# Nanobody substitutions against an ABM domain protein

The starting design was a 120-residue nanobody seated against a mostly helical patch of an ABM domain-containing protein from Alphaproteobacteria. Structures and outcomes alike were computed rather than measured, with each effect judged by comparing predicted interfaces.

Target: MTIPPSDQVQLVAYLVAKPGQEQALTDAITGIVPAVLTEPGCLAYSAHVSREHPGTIVMYEVWQDQAALDAHAKGASFTGLAAQFDTLLGEPLRIDLLRRIA

Starting nanobody: EVQLVESGGGLVQPGGSLTLSCAASGFTFSDYRLAWYRQAPGKKRELVAGVSTDGGTRYMDSVKGRFTISRDNAKNSVYLQMNSLRAEDTAVYYCAAILVGEGFRIQKYWGQGTLVTVSS

Backbone model:
């Protein structure tokens, strides 16, 4: 299937670590992935380090619908991660919502 | 108007205990993650403990087993019980409330802080 169901939400998130916080950011993100994968409506949740920009983590996420994504944003896993952003991130979190074209 | 007001700080000897309290108003308390941060002189502010909306808790490693965070949604309050205090726990302690809204916009409210000094 080359086009996902019409209700699904795909996104990429960019988390850029402060200098010296790269491992701490990686640990914080990898620490929540198992819990996020069990959240209702989570269809994909994977963390990647950028090969071009070490210290940048790129998340790929697919959620069943907007309601599932909204619940994730308010949930224990993400808000716990967000509580650490002042220490860990050198730039504000950036989210690109995606539309699959192939 | 949003307010977070900490209390309970003071001077205490090593090995002693304190309970910090934070009374909140101006927002729907039960929707927010609550946390305590601290900042020692000349150091960066650090996350000490957090409690999620469903009651799950997390602690920084150096305070595990000594500190306990709890929330009381009926009283719009969050607490930090600090036991077995050490000199390195000396800091201004801040209460914070965290909500992530639409578009992953992070709303964070801060208290003004309460000083804890651990000294003989």
């Amino acid at each position: 299937m080359t086009i996902p169901p019409s209700d699904q939400v795909q996104l990429v998130a960019y988390l850029v670590a402060k200098p010296g916080q790269e491992q701490a950011l990686t640990d914080a993100i990898t620490g929540i992935v198992p819990a996020v994968l069990t959240e209702p409506g989570c269809l994909a949740y994977s963390a990647h380090v950028s090969r071009e920009h070490p210290g940048t983590i790129v998340m790929y996420e697919v959620w069943q619908d907007q309601a599932a994504l909204d619940a994730h944003a308010k949930g224990a896993s993400f808000t716990g991660l967000a509580a650490q952003f002042d220490t860990l991130l050198g730039e504000p979190l950036r989210i690109d919502l995606l539309r699959r074209i192939a | 108007e949003v307010q977070l007001v900490e209390s309970g700080g003071g001077l205490v000897q090593p090995g002693g205990s304190l309970t910090l309290s934070c009374a909140a108003s101006g927002f729907t308390f039960s929707d927010y993650r609550l946390a305590w941060y601290r900042q020692a002189p000349g150091k960066k502010r650090e996350l000490v403990a957090g409690v999620s909306t469903d009651g799950g808790t997390r602690y920084m490693d150096s305070v595990k087993g000594r500190f306990t965070i709890s929330r009381d949604n009926a009283k719009n309050s969050v607490y930090l019980q600090m036991n077995s205090l050490r000199a390195e726990d000396t800091a201004v302690y801040y209460c914070a409330a965290i909500l992530v809204g639409e578009g992953f916009r992070i709303q964070k409210y801060w208290g003004q802080g309460t000083l804890v000094t651990v000294s003989s």

Numbering is sequential along each chain and follows no antibody scheme. In CDR3, Phe104 nestled among target Leu69, His72, Ala73, Phe78, Leu93 and Ile95. Binder Ile98, Val100 and Ile106 covered neighbouring, largely nonpolar surface, and Lys108 formed a salt bridge with target Asp86. Arg33 in CDR1 lay against target Thr79 and Gly80, Ser52 in CDR2 met target Ala76, and framework Tyr37 hydrogen-bonded to the backbone of target Ala83.

## 1. Arg33 to Trp, Val100 to Tyr

With Arg33 changed to Trp and Val100 to Tyr, the nanobody was predicted to hold the target far more weakly. Both original residues had touched target Thr79, with the valine also meeting Ala73 and Phe78. The variant could not be placed reliably, so crowding by the larger rings was only a guess. The start remained the reference, the best design so far.

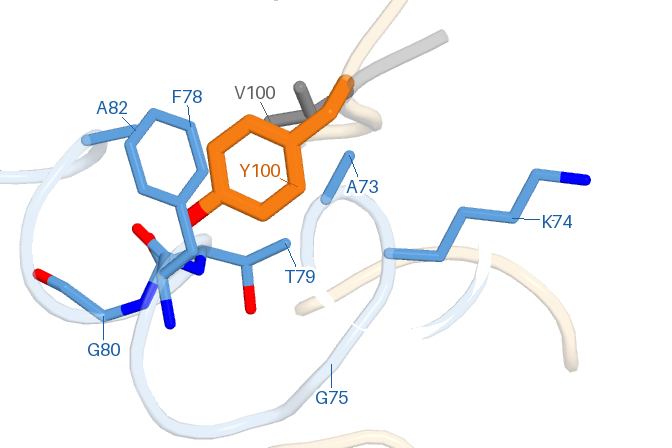
Val100 to Tyr, overlaid on the earlier design's pose near target Ala73, Phe78 and Thr79, with the old side chain gray, the new one orange and target residues blue. In every panel, a dashed line is a polar contact in that particular model; a bond that most other predictions lack is treated as absent in the text.

## 2. Arg33 to Leu, Ile98 to Leu

For the variant combining Arg33 to Leu with Ile98 to Leu, predicted affinity increased. Leu33 kept target Thr79 but lost Gly80, while Leu98 retained target Ala83 and added Thr79. Leucine branches farther from the backbone than isoleucine, which may have suited position 98, though neither substitution was isolated here. Framework Lys44 also came near target Lys18, a potentially repulsive pairing. This design became the reference.

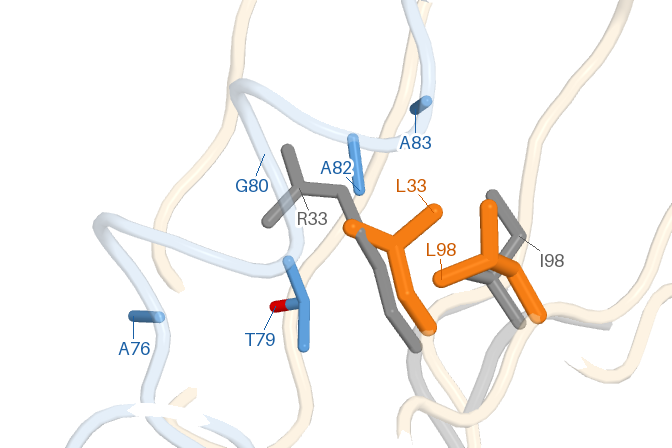
Arg33 to Leu and Ile98 to Leu beside target Thr79, Gly80 and Ala83.

## 3. Arg58 to Tyr

Owing to Arg58 to Tyr, the modelled complex weakened. In the reference, this CDR2 arginine rested on target Gly80 and hydrogen-bonded to its backbone. Tyrosine touched target Gly80 and Ala83 without that bond, and its rigid ring may have fitted less comfortably than a flexible chain. Arg58 stayed.

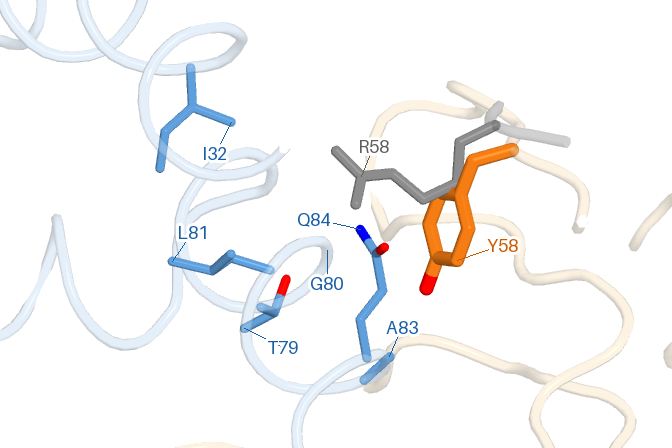
Arg58 to Tyr near target Gly80, Ala83 and Gln84.

## 4. Ser52 to Leu

The Ser52 to Leu variant's predicted interaction lost strength against the reference. Either side chain touched target Ala76, and binder Leu33 even gained a contact with target Ala83, so the contacts did not explain the loss. Space at this CDR2 position may have been limited, and serine was kept.

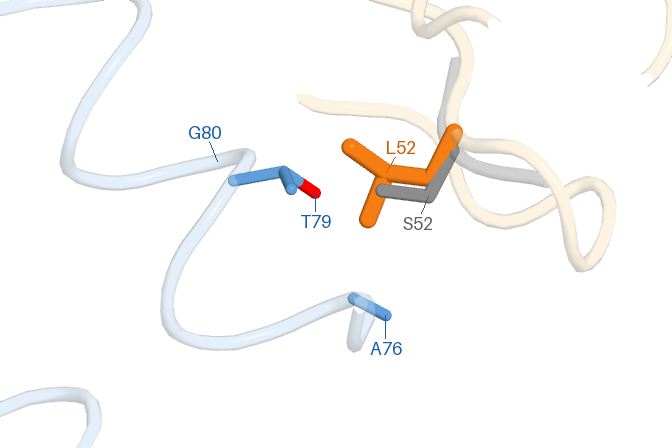
Ser52 to Leu beside target Ala76, Thr79 and Gly80.

## 5. Arg58 to Leu

With Arg58 changed to Leu, the target was expected to be held about as tightly. Leucine still lay against target Gly80 but could not hydrogen-bond to it, suggesting that the bond was dispensable if a suitable side chain covered this spot. The reference was unchanged.

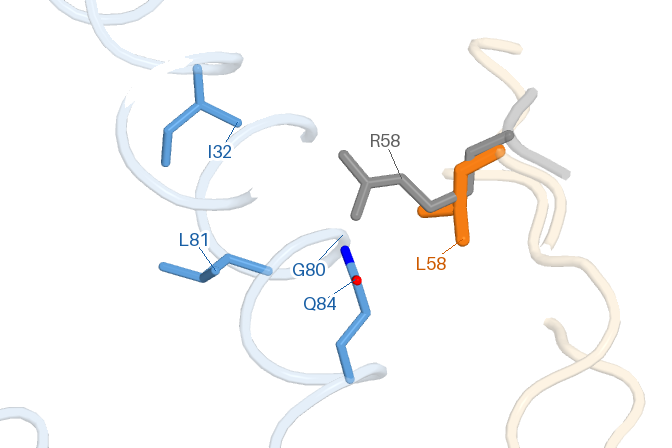
Arg58 to Leu near target Gly80, Leu81 and Gln84.

## 6. Gly56 to Ile, Arg58 to Gln

Computed affinity rose when Gly56 to Ile was paired with Arg58 to Gln. In CDR2, Ile56 reached target Ala76, where glycine had made no lasting contact, and Gln58 preserved both the packing and the backbone hydrogen bond at target Gly80. Covering the alanine's methyl group plausibly helped, but the credit belonged to the pair. Both were carried into the new reference.

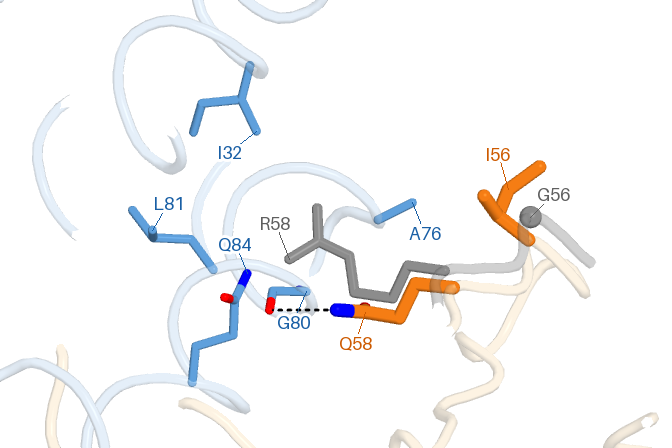
Gly56 to Ile and Arg58 to Gln with target Ala76 and Gly80.

## 7. Ser52 to Met, Leu98 to Gln

Ser52 to Met together with Leu98 to Gln weakened the predicted complex greatly. Met52 still touched target Ala76. Gln98 stayed against target Ala82 and Ala83, lost leucine's packing with Thr79, and hydrogen-bonded to the backbones of Thr79 and Ala83. Those bonds may not have repaid the cost of burying a polar amide, and bulk at binder position 52 could also have hurt. Neither was kept.

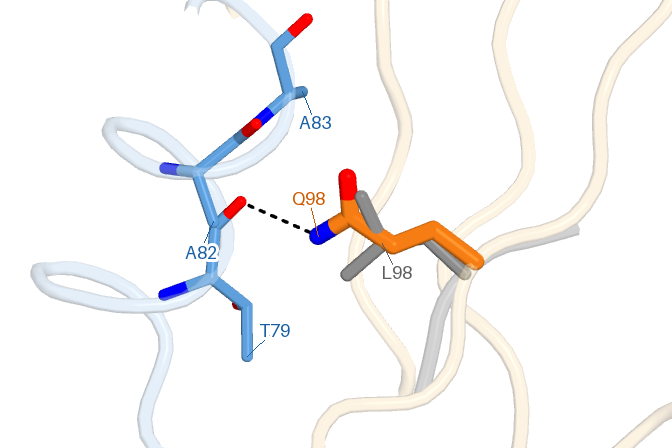
Leu98 to Gln against target Thr79, Ala82 and Ala83.

## 8. Gln58 to Thr

The Gln58 to Thr variant's modelled interaction fell far below the reference. Glutamine's packing and hydrogen bond at target Gly80 disappeared, and threonine found no steady partner. Since leucine had been tolerated here, the short, beta-branched threonine probably lacked reach. Binder Lys44 also moved away from target Lys18, without rescuing the design. Gln58 stayed.

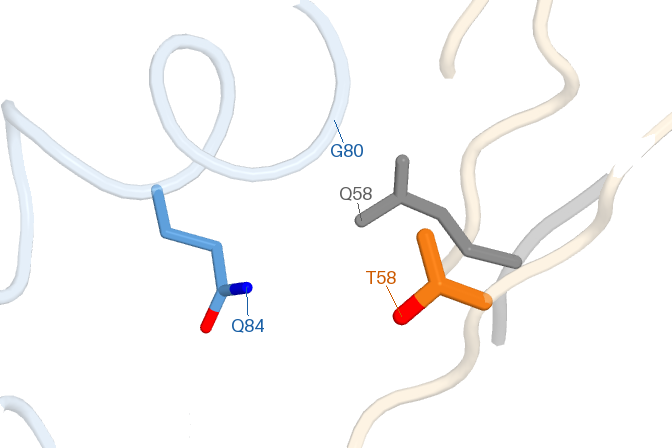
Gln58 to Thr near target Gly80 and Gln84.

## 9. Phe104 to Ile

With Phe104 changed to Ile, a far weaker hold on the target was predicted. The CDR3 ring had filled the largely hydrophobic site around target Leu69, Phe78, Leu93 and Ile95, and no dependable binding arrangement emerged without it. Isoleucine is also nonpolar, so size or aromatic shape probably mattered. Phenylalanine was retained.

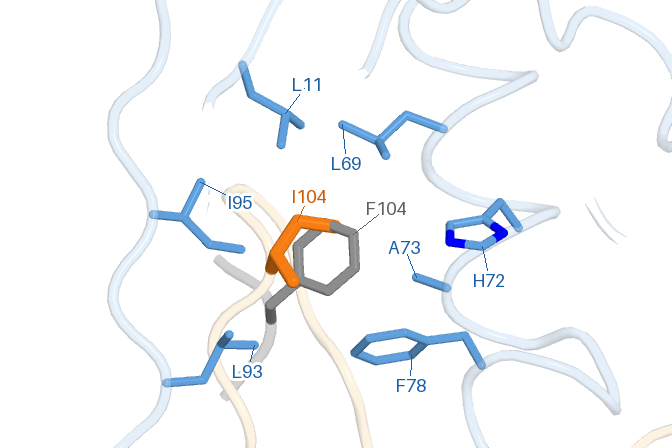
Phe104 to Ile among target Leu69, His72, Phe78, Leu93 and Ile95.

## 10. Leu34 to Met, Asp54 to Ser

Predicted affinity was roughly maintained with Leu34 to Met and Asp54 to Ser. Neither residue at CDR1 position 34 engaged the target consistently, and both residues at CDR2 position 54 only grazed target Ala76. Such peripheral positions apparently had little influence here, and the reference stood.

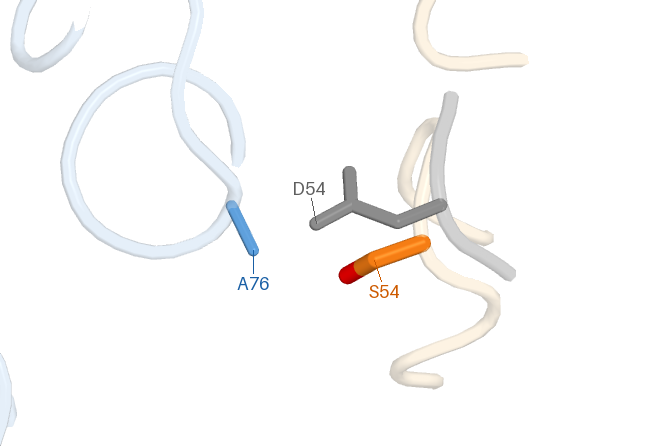
Asp54 to Ser beside target Ala76.

## 11. Asp54 to Tyr, Gln58 to Thr

Owing to Asp54 to Tyr and Gln58 to Thr, the computed complex weakened sharply. The variant's placement was too uncertain to show what became of the faint contact with target Ala76 or the bond to target Gly80. Thr58 alone had already produced a large loss, so little could be inferred about Tyr54. Both were dropped.

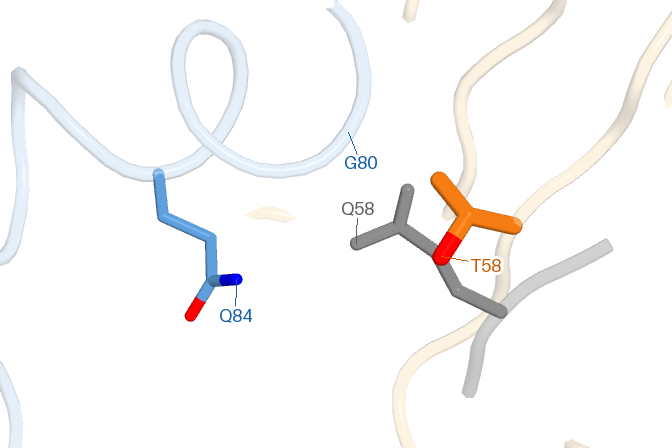
Gln58 to Thr with target Gly80 and Gln84.

## 12. Leu33 to Ser, Val100 to Glu

With Leu33 to Ser and Val100 to Glu, the predicted interaction lost much of the reference's strength. Leu33 had covered target Thr79, and Val100 had met target Ala73 and Phe78. The variant had no trustworthy placement. A charge facing nonpolar surface was a plausible cause, as was lost packing from the smaller serine. Neither was adopted.

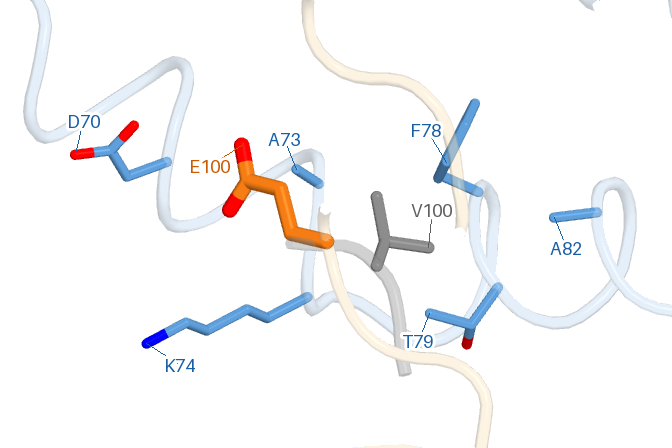
Val100 to Glu near target Ala73, Phe78 and Thr79.

## 13. Val100 to Ile

Changing Val100 to Ile was predicted to loosen the hold on the target. Isoleucine met the same target residues, Ala73 and Phe78, so the contacts offered no explanation. The CDR3 valine may have fitted too snugly to leave room for another carbon, and it stayed.

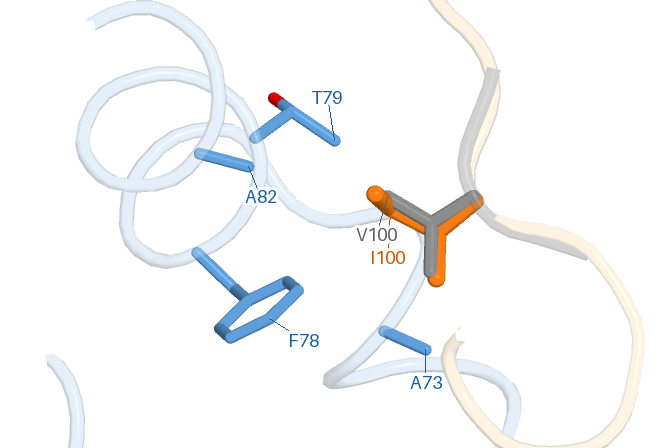
Val100 to Ile against target Ala73 and Phe78.

## 14. Leu33 to Arg

The Leu33 to Arg variant's predicted affinity increased. Where leucine had touched only target Thr79, arginine lay along Thr79 and Gly80 and hydrogen-bonded to Thr79 and the backbone of Ala76. Its long stem and polar tip seemed to suit this stretch of helix. Framework Leu47 and Met60 also gained contact with target Gln84, while binder Leu98 lost target Ala82.

This design became the reference. The benefit of restoring the starting residue hinted that Leu98 had driven the gain in design 2, although CDR2 had changed since.

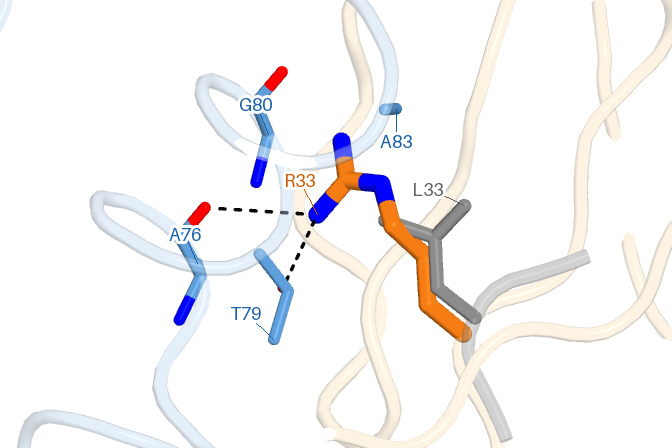
Leu33 to Arg beside target Ala76, Thr79 and Gly80.

## 15. Arg33 to Leu, Asp54 to Ser

Arg33 to Leu combined with Asp54 to Ser weakened the modelled complex. The hydrogen bonds to target Ala76 and Thr79 vanished, and binder Met60 left target Gln84, though binder Leu98 regained target Ala82. Ser54 merely brushed target Ala76. Designs 10 and 14 pointed to losing arginine as the likelier cause. The reference was kept.

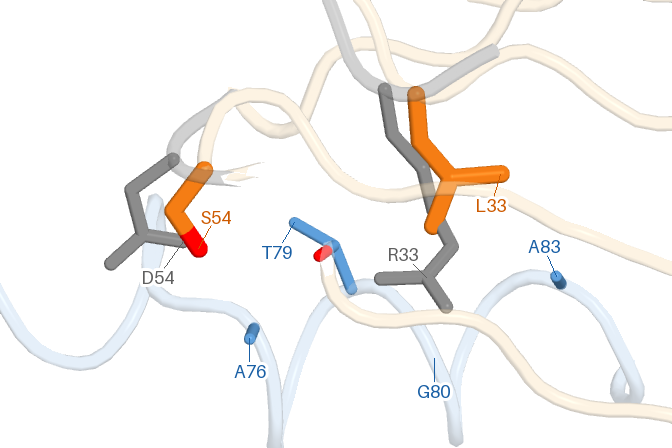
Arg33 to Leu and Asp54 to Ser near target Ala76, Thr79 and Gly80.

## 16. Arg33 to Phe

The Arg33 to Phe variant's computed interaction lost strength against the reference. The ring covered target Thr79, Gly80 and Ala83 but could not replace arginine's hydrogen bonds, and binder Leu47 and Met60 both lost target Gln84. Broader nonpolar contact apparently did not compensate, so Arg33 stayed.

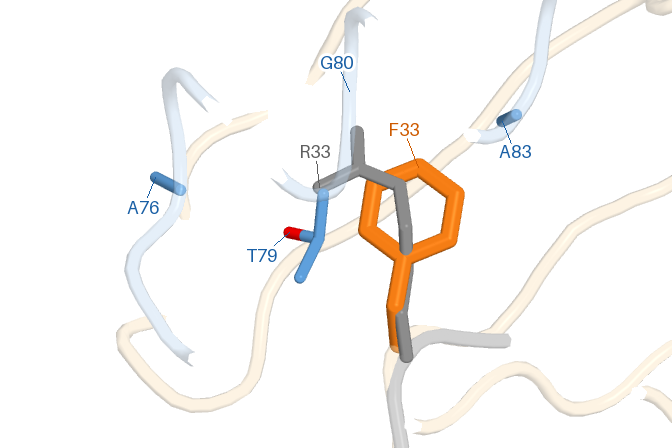
Arg33 to Phe against target Thr79, Gly80 and Ala83.

## What this target wants from a binder

Design 14 was the best overall, with a confidently modelled interface and far stronger predicted binding than the start. It carried Gly56 to Ile, Arg58 to Gln and Ile98 to Leu.

Final nanobody: EVQLVESGGGLVQPGGSLTLSCAASGFTFSDYRLAWYRQAPGKKRELVAGVSTDGITQYMDSVKGRFTISRDNAKNSVYLQMNSLRAEDTAVYYCAALLVGEGFRIQKYWGQGTLVTVSS

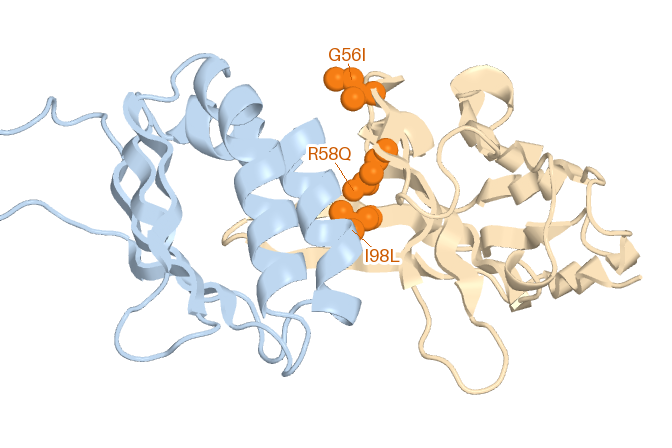
The whole final complex, with the target pale blue, the binder pale orange and the side chains that differ from the start as orange spheres.

The predictions favored closely fitted hydrophobic residues in CDR3: aromatic Phe104 in the site around target Phe78, compact Val100 beside target Ala73, and Leu98 over target Thr79 and Ala83. Along the target helix from Ala76 to Gly80, they favored Arg33 for both packing and hydrogen bonding, a small Ser52, and nonpolar Ile56 paired with a Gln58 long enough to reach the backbone. Binder Tyr37, Ile106 and Lys108 still met target Ala83, Phe85 and Asp86, respectively, but were never varied.

The predictions argued against replacing the binder's ring at 104 with isoleucine, adding bulk at 52 or 100, placing threonine or tyrosine at 58, or making 33 purely hydrophobic. Polar or charged residues at 98 and 100 also looked unfavorable, although that evidence came only from paired substitutions.